# Designing an antibody Fv against a GATA-type domain-containing protein

The site on this GATA-type domain-containing protein from Physalacriaceae posed a problem of mixed chemistry. Aromatic and aliphatic side chains lay among acidic and basic ones, across strands, loops and helices. A binder had to cover nonpolar surface without leaving nearby charges and backbone groups cut off from both water and bonding partners.

Target sequence: MTEYPSLFTDSEMQKWGLECGIGWEGLIRQICDELKGKDVAFTQIKEIFGKLRIYVGKADRETRRYLEDMEKKSGKVCEKCGRTGDLAVSNGWLFATCEECAKERGREFRWLEDVQKEQSR

Starting Fv: VH: QVQLVQSGAEVKKPGSSVKVSCKASGYTFTDTMISWVRQAPGQGLEYLGYIIPLVDSVNYNDKFKGRVTITADKSTSTAYMELSSLRSEDTAVYYCARQDGSRSSMEEEVWGQGTMVTVSS VL: DVVMTQSPLSLPVTLGQPASISCRSSQSLLDSDGNTNLYWFQQRPGQSPRRLIYKVSNRDSGVPDRFSGSGSGTDFTLKISRVEAEDVGVYYCMQDFQVPFTFGQGTKLEIK

Modelled complex:
């Protein structure tokens, strides 16, 4: 937050901080670097259903499209460690994980892609 | 303001089906999980299953073994629960409930008003 | 399935007195992320259920501070420090540690 002061001026954003796993820190830095110098401030940054969700105040259409693309990309980045991953389902919850981190949790999981393939057949 | 409004009461004969709707307003429909819970007269609460509309991911309580189908229509922000092969013991109030999709932040939960389904000959 | 067992099932209480409801799960509700997946719900007569407590001890917005939750592992407690007339209803514990999500049998709180 301190490396990007203009992006983190919102009081609620400062109060709650990043509401997601540390494995997405690199992705968030990439977003901050892209938005640096623009008139944009984050109001909330969190995980929703295994994807990064980024809320901003005022932003132009280009910025909102960029954020949507990065949110989509986050589903392929392990939320725990930052390595390449995919969306998995465990006990009704979605999370972005690599295979190693998923196994480390010690609970059964299924890749979302596999669940969707079974439903389409 | 977040609100879930359910369809009206139904009287059904054994062997038929019922489809209960749950229309959401006041929030982003795809950021949530919609759960279905029922309560027989004078008895406790029982989960039927849930849907995550963002990715069309469903899970069902095996007790109902293929009799329950949960769907969502993102264009109308409406979830549906269909229960087939109705029996008298399916007489209950059916609720939908919404949870925020974040695993790492405070969650907000909202319930519909309930739909009475009566199964009698 | 995870079985949730509440005690007592019926709880008559004098206005202004404390109340305590116990919930026991058939297995630990502690997950690998350090969360204990235990919730408390209130259902007033004729109304939909309302969540009071999430993750053992956290009050939902708008829940009076006379309600408190505690416990760990498999043993959990909901306490009401001073029962008011509006507290009449049925109280449920619930787990979302593992599908299917399950509720306790309910504890009916009544004013003597």

Computation rather than experiment supplied every structure and every effect on binding described here. A script chose the swaps, and each variant was compared with its parent, the best design up to that point. Binder residues are marked HC (heavy chain) or LC (light chain) and numbered sequentially along each chain; unmarked residues are the target's.

## CDR-H3 and the light-chain loops

Taken on its own, HC R103Y appeared to disfavor predicted binding. In the starting design, HC Arg103 of CDR-H3 formed salt bridges with Glu47 and Glu79, although it also lay near the like charge of Arg105. The tyrosine variant could not be placed reliably on the target, so its contacts were unknown. Removing a positive charge from beside these carboxylates was a plausible cause, and the arginine was kept.

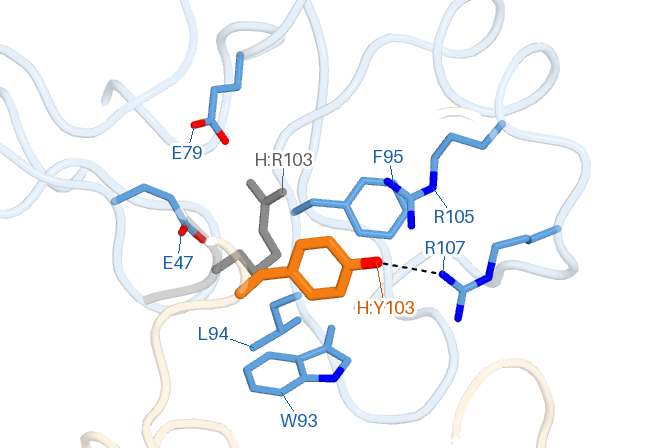
HC R103Y with Glu47, Glu79, Trp93 and Arg105, showing the old side chain in gray, the new one in orange and target residues in blue. Each close-up shows one of several predicted models, with close polar atoms joined by dashes; the description keeps to bonds found in a majority of the models.

When introduced into this binder, HC Q99R greatly improved predicted binding. HC Gln99, also in CDR-H3, had made no lasting contact with the target. Arginine hydrogen-bonded to the backbone of Asn91 and Gly92 and lay against Gly92 and Trp93. Its length and its several hydrogen-bond donors probably let it engage carbonyls beyond the reach of glutamine.

CDR-H2 also gained packing, with HC Tyr50 meeting Asn91, HC Ile52 meeting Gly92 and HC Leu54 meeting Phe49. Together these gains apparently outweighed the loss of the HC Met33 contact with Phe49 and of hydrogen bonds to Tyr55 and Gln116. This variant became the parent.

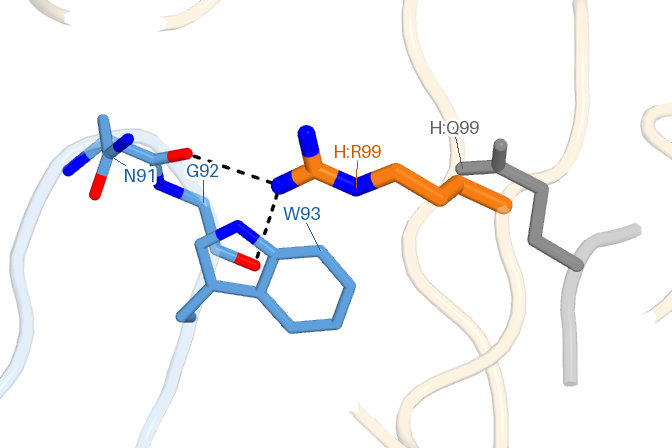
HC Q99R with the target's Asn91, Gly92 and Trp93.

The model suggested that HC G101Y + LC S32E + LC D96N left affinity far lower than before. HC Gly101 in CDR-H3 had made a backbone-to-backbone hydrogen bond with Phe49. Tyrosine lost that bond, though it packed against Phe49 and Trp93 and bonded to the Leu94 backbone. In CDR-L1, LC Glu32 added salt bridges with Arg105 and Arg107, while in CDR-L3, LC Asn96 lost the backbone hydrogen bond to Asn91. The new contacts may have been a poor trade for the backbone bonds, but no single swap could be blamed. None was carried forward.

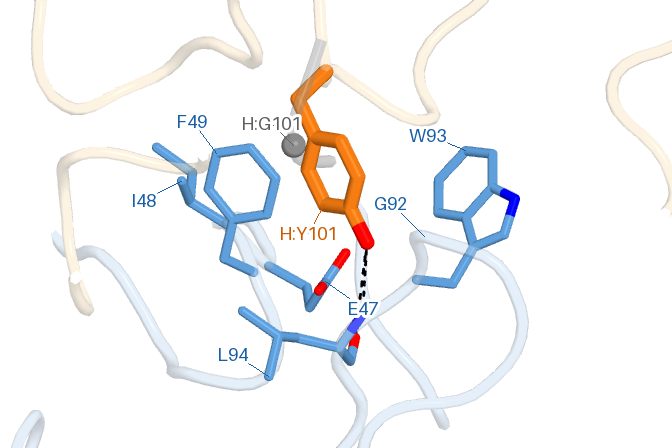
HC G101Y with the target's Phe49, Trp93 and Leu94.

## CDR-H1, CDR-H2 and neighboring loops

Relative to the parent, HC D31Y made the Fv a much poorer predicted binder. HC Asp31 in CDR-H1 had rested against Ile48 and formed a salt bridge with Arg53. Tyrosine preserved the Ile48 contact but offered no charge to Arg53, and CDR-H2 lost packing on Asn91 and Gly92. The missing ion pair was a likely cause, and the parent was retained.

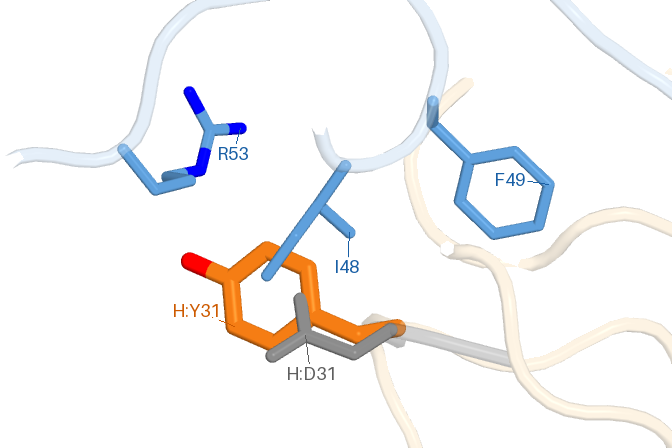
HC D31Y with the target's Ile48, Phe49 and Arg53.

The outcome of HC I52Y was a large loss of predicted binding. HC Ile52 in CDR-H2 had nestled among Phe49, Gly92 and Leu94, a largely nonpolar patch suited to a compact, branched side chain. No dependable bound structure emerged with tyrosine. Its ring may have been too large for the space, but there were no new contacts to confirm this. Isoleucine stayed.

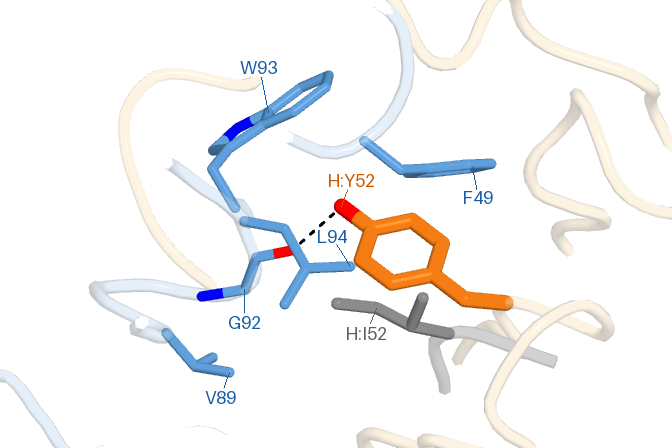
HC I52Y with the target's Phe49, Gly92 and Leu94.

Taken as a set, HC D31V + HC V58Q + LC D33E appeared to disfavor predicted binding strongly. In the parent, HC Asp31 paired with Arg53, HC Val58 in CDR-H2 grazed Gln119, and LC Asp33 in CDR-L1 paired with Lys80. The variant's position on the target was too uncertain to interpret. Valine could not have kept the Arg53 salt bridge, but the other swaps may also have contributed. The set was discarded.

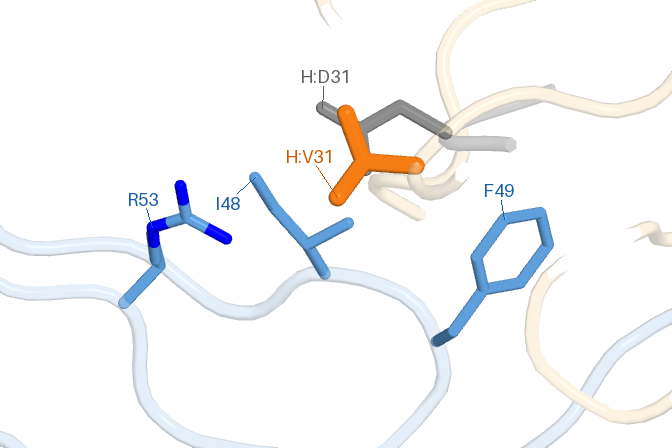
HC D31V with the target's Ile48, Phe49 and Arg53.

When introduced together, HC D31Y + HC D56Y + LC D96S severely impaired modelled binding. HC Tyr31 lay against Ile48 and Arg53, with packing in place of the salt bridge. HC Tyr56 in CDR-H2 and LC Ser96 only brushed the target, where the aspartates had made backbone hydrogen bonds to Gln119 and Asn91, respectively. HC Arg99 also lost its bond to Asn91, although LC Val99 gained one. Since HC D31Y had been very costly alone, it could have explained much of the drop. The parent was unchanged.

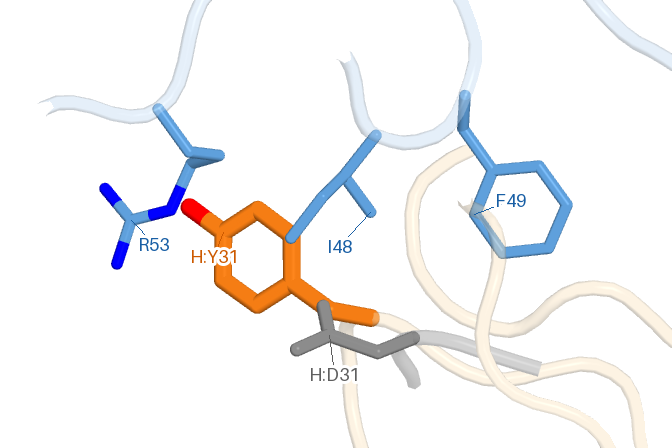
HC D31Y in the combined variant, with the target's Ile48, Phe49 and Arg53.

The model suggested that HC G101Y + LC D33T + LC D96K left affinity far below the parent's. HC Tyr101 again packed against Phe49 and Trp93 without glycine's backbone bond to Phe49. LC Thr33 gave up the Lys80 salt bridge, and LC Lys96 made its backbone hydrogen bond to Trp93 instead of Asn91. This set was also dropped. Both variants containing HC Tyr101 fared badly, hinting that the loop needed glycine's small size or flexibility, but both also replaced LC Asp96, so the effects could not be separated.

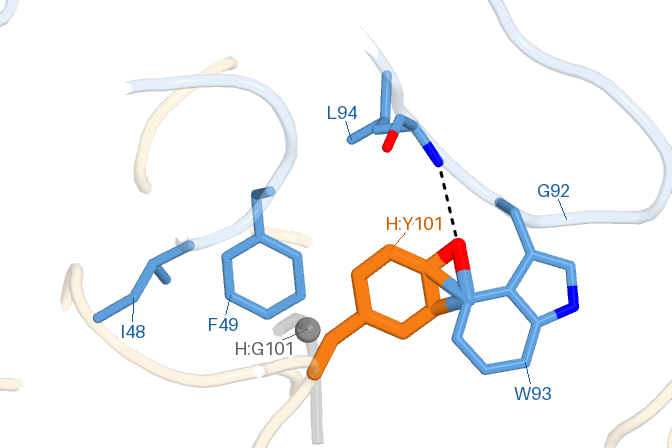
HC G101Y with the target's Ile48, Phe49, Gly92 and Trp93.

Compared with the parent, HC D31S gave a much weaker predicted binder. Serine only skimmed Ile48 and Phe49 and made no salt bridge with Arg53. A small polar residue had now fared badly here, as had a large aromatic one. This pointed to the lost negative charge more than to crowding, and aspartate was kept.

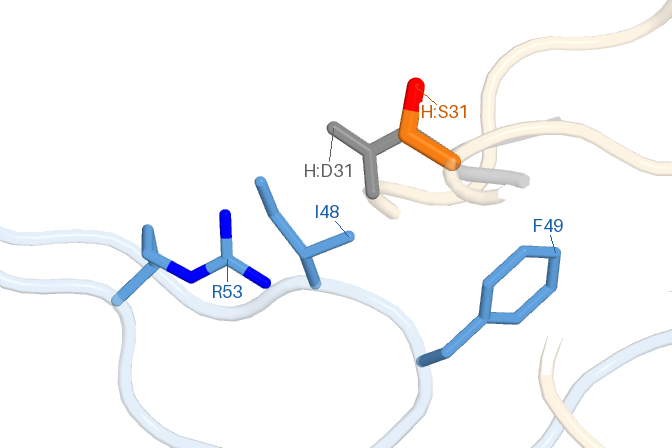
HC D31S with the target's Ile48, Phe49 and Arg53.

The outcome of HC T32S was a gain in predicted binding. The swap removed a methyl group from this CDR-H1 residue while keeping its hydroxyl. Threonine and serine both made only glancing contact with Phe49, so the contacts did not explain the gain. The new parent carried HC T32S + HC Q99R.

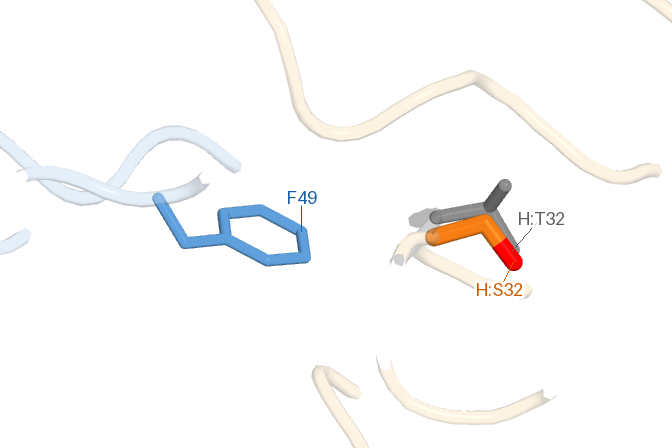
HC T32S with the target's Phe49.

## CDR-H3 along the Glu47 strand

On its own, HC S102I appeared to weaken predicted binding sharply. HC Ser102 had hydrogen-bonded to the Glu47 backbone and packed against Ile48. Isoleucine kept the packing but had no hydroxyl for the bond. The neighboring hydrogen bonds from HC Arg103 to Glu47 and from HC Ser104 to Glu19 disappeared too, as did HC Arg99's packing on Gly92. Serine probably helped to seat this stretch of the loop, and it was retained.

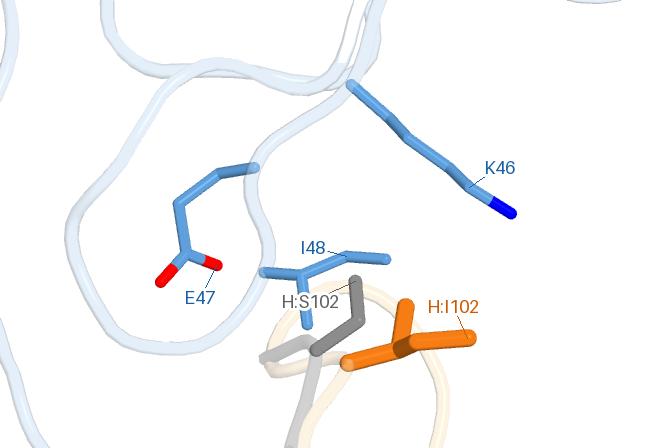
HC S102I with the target's Lys46, Glu47 and Ile48.

When introduced into the parent, HC R103F impaired predicted binding. Phenylalanine preserved the backbone hydrogen bond to Glu47 and the packing against Trp93, but lost the salt bridges with Glu47 and Glu79. New CDR-L1 contacts with Glu104 and Arg105 evidently did not compensate. Together with the earlier tyrosine variant, this suggested that an aromatic ring could not stand in for the positive charge. Arginine stayed.

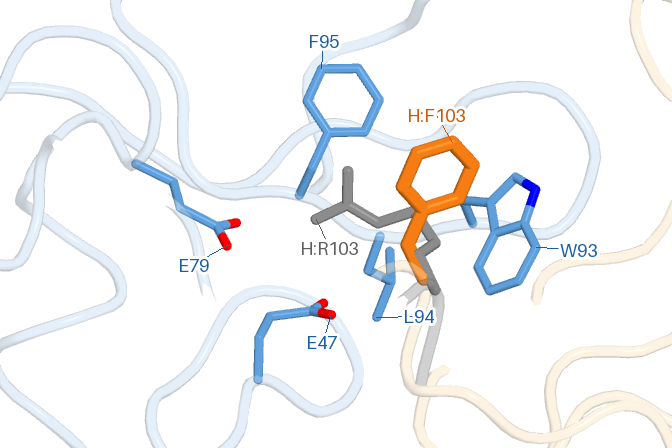
HC R103F with the target's Glu47, Glu79 and Trp93.

## Arg107 and the helix beyond it

The model suggested that LC F97D left affinity about where it was. LC Phe97 in CDR-L3 had packed against Arg107 and made backbone hydrogen bonds to it and to Asn91. Aspartate kept the Asn91 bond and engaged Arg107 through a salt bridge instead. Meanwhile, LC Asp31 lost its own salt bridge to Arg107, and LC Leu30 gained a backbone bond to it. The target's arginine seemed to have exchanged partners for little net effect, and the swap was not adopted.

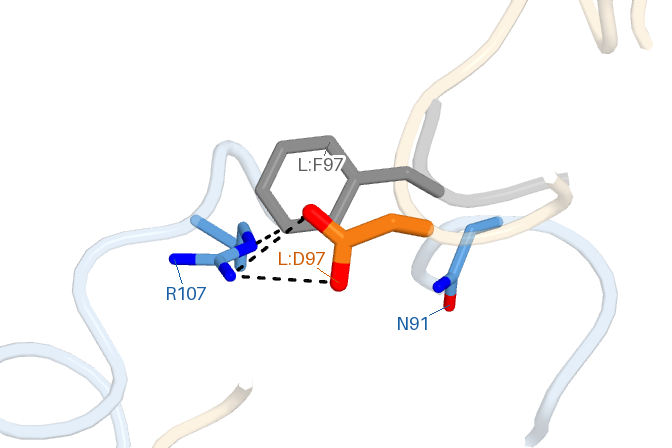
LC F97D with the target's Asn91 and Arg107.

Relative to the parent, HC S57V + HC V58T + HC S104G made the Fv a better predicted binder. In CDR-H2, HC Ser57 had made only marginal contacts, whereas valine packed against Val115 on the target helix. HC Thr58 kept the backbone hydrogen bond to Gln119 but lost valine's packing there. In CDR-H3, HC Gly104 gave up serine's contacts with Glu19 and merely grazed Glu47. The nonpolar match with Val115 may have helped, but no swap was tested alone. All three were carried forward.

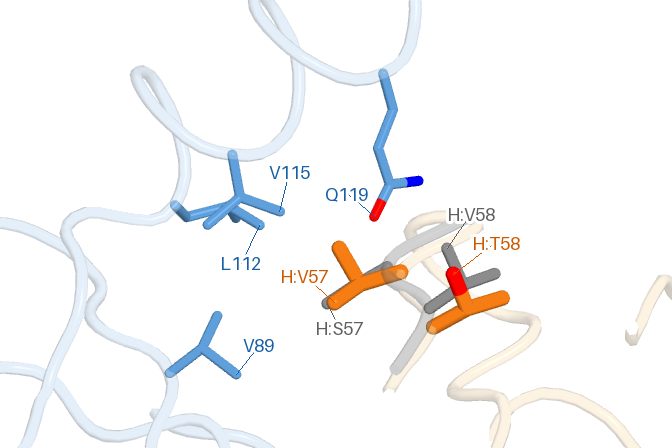
HC S57V + HC V58T with the target's Val89, Leu112, Val115 and Gln119.

## The whole interface

The best design carried HC T32S + HC S57V + HC V58T + HC Q99R + HC S104G. It was predicted to bind far better than the starting Fv, and its interface was modelled with confidence.

Final Fv: VH: QVQLVQSGAEVKKPGSSVKVSCKASGYTFTDSMISWVRQAPGQGLEYLGYIIPLVDVTNYNDKFKGRVTITADKSTSTAYMELSSLRSEDTAVYYCARRDGSRGSMEEEVWGQGTMVTVSS VL: DVVMTQSPLSLPVTLGQPASISCRSSQSLLDSDGNTNLYWFQQRPGQSPRRLIYKVSNRDSGVPDRFSGSGSGTDFTLKISRVEAEDVGVYYCMQDFQVPFTFGQGTKLEIK

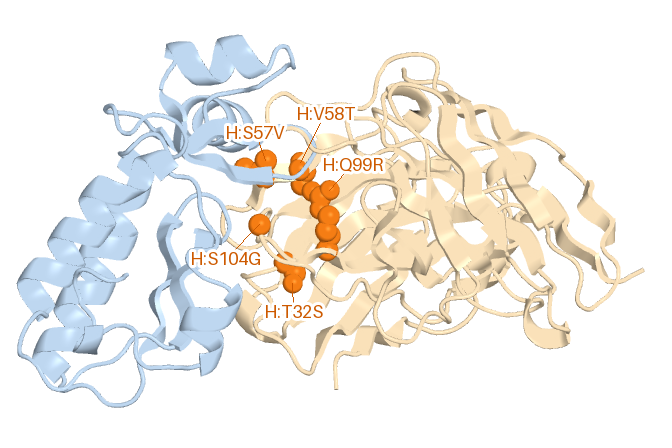
The final complex, with the target in pale blue, the binder in pale orange and side chains that differ from the start as orange spheres.

The predictions favored arginine at HC 99 to reach the Asn91 and Gly92 backbone, the only swap to give a large gain. They also favored matched charges, with HC Asp31 opposite Arg53 and HC Arg103 opposite Glu47 and Glu79. Serine at HC 102 supplied a small hydrogen-bonding side chain for the Glu47 backbone, and isoleucine at HC 52 a compact nonpolar one for Phe49 and Leu94. Serine was preferred to threonine at HC 32 for no evident reason, while LC 97 accepted either phenylalanine or aspartate. Support for HC Gly101, LC Asp96 and the set of HC Val57, HC Thr58 and HC Gly104 came only from combined swaps.

The predictions argued against neutralizing HC 31 or HC 103, and against adding bulk at HC 52, HC 102 and possibly HC 101, where the existing residues already packed against the target or bonded to its backbone.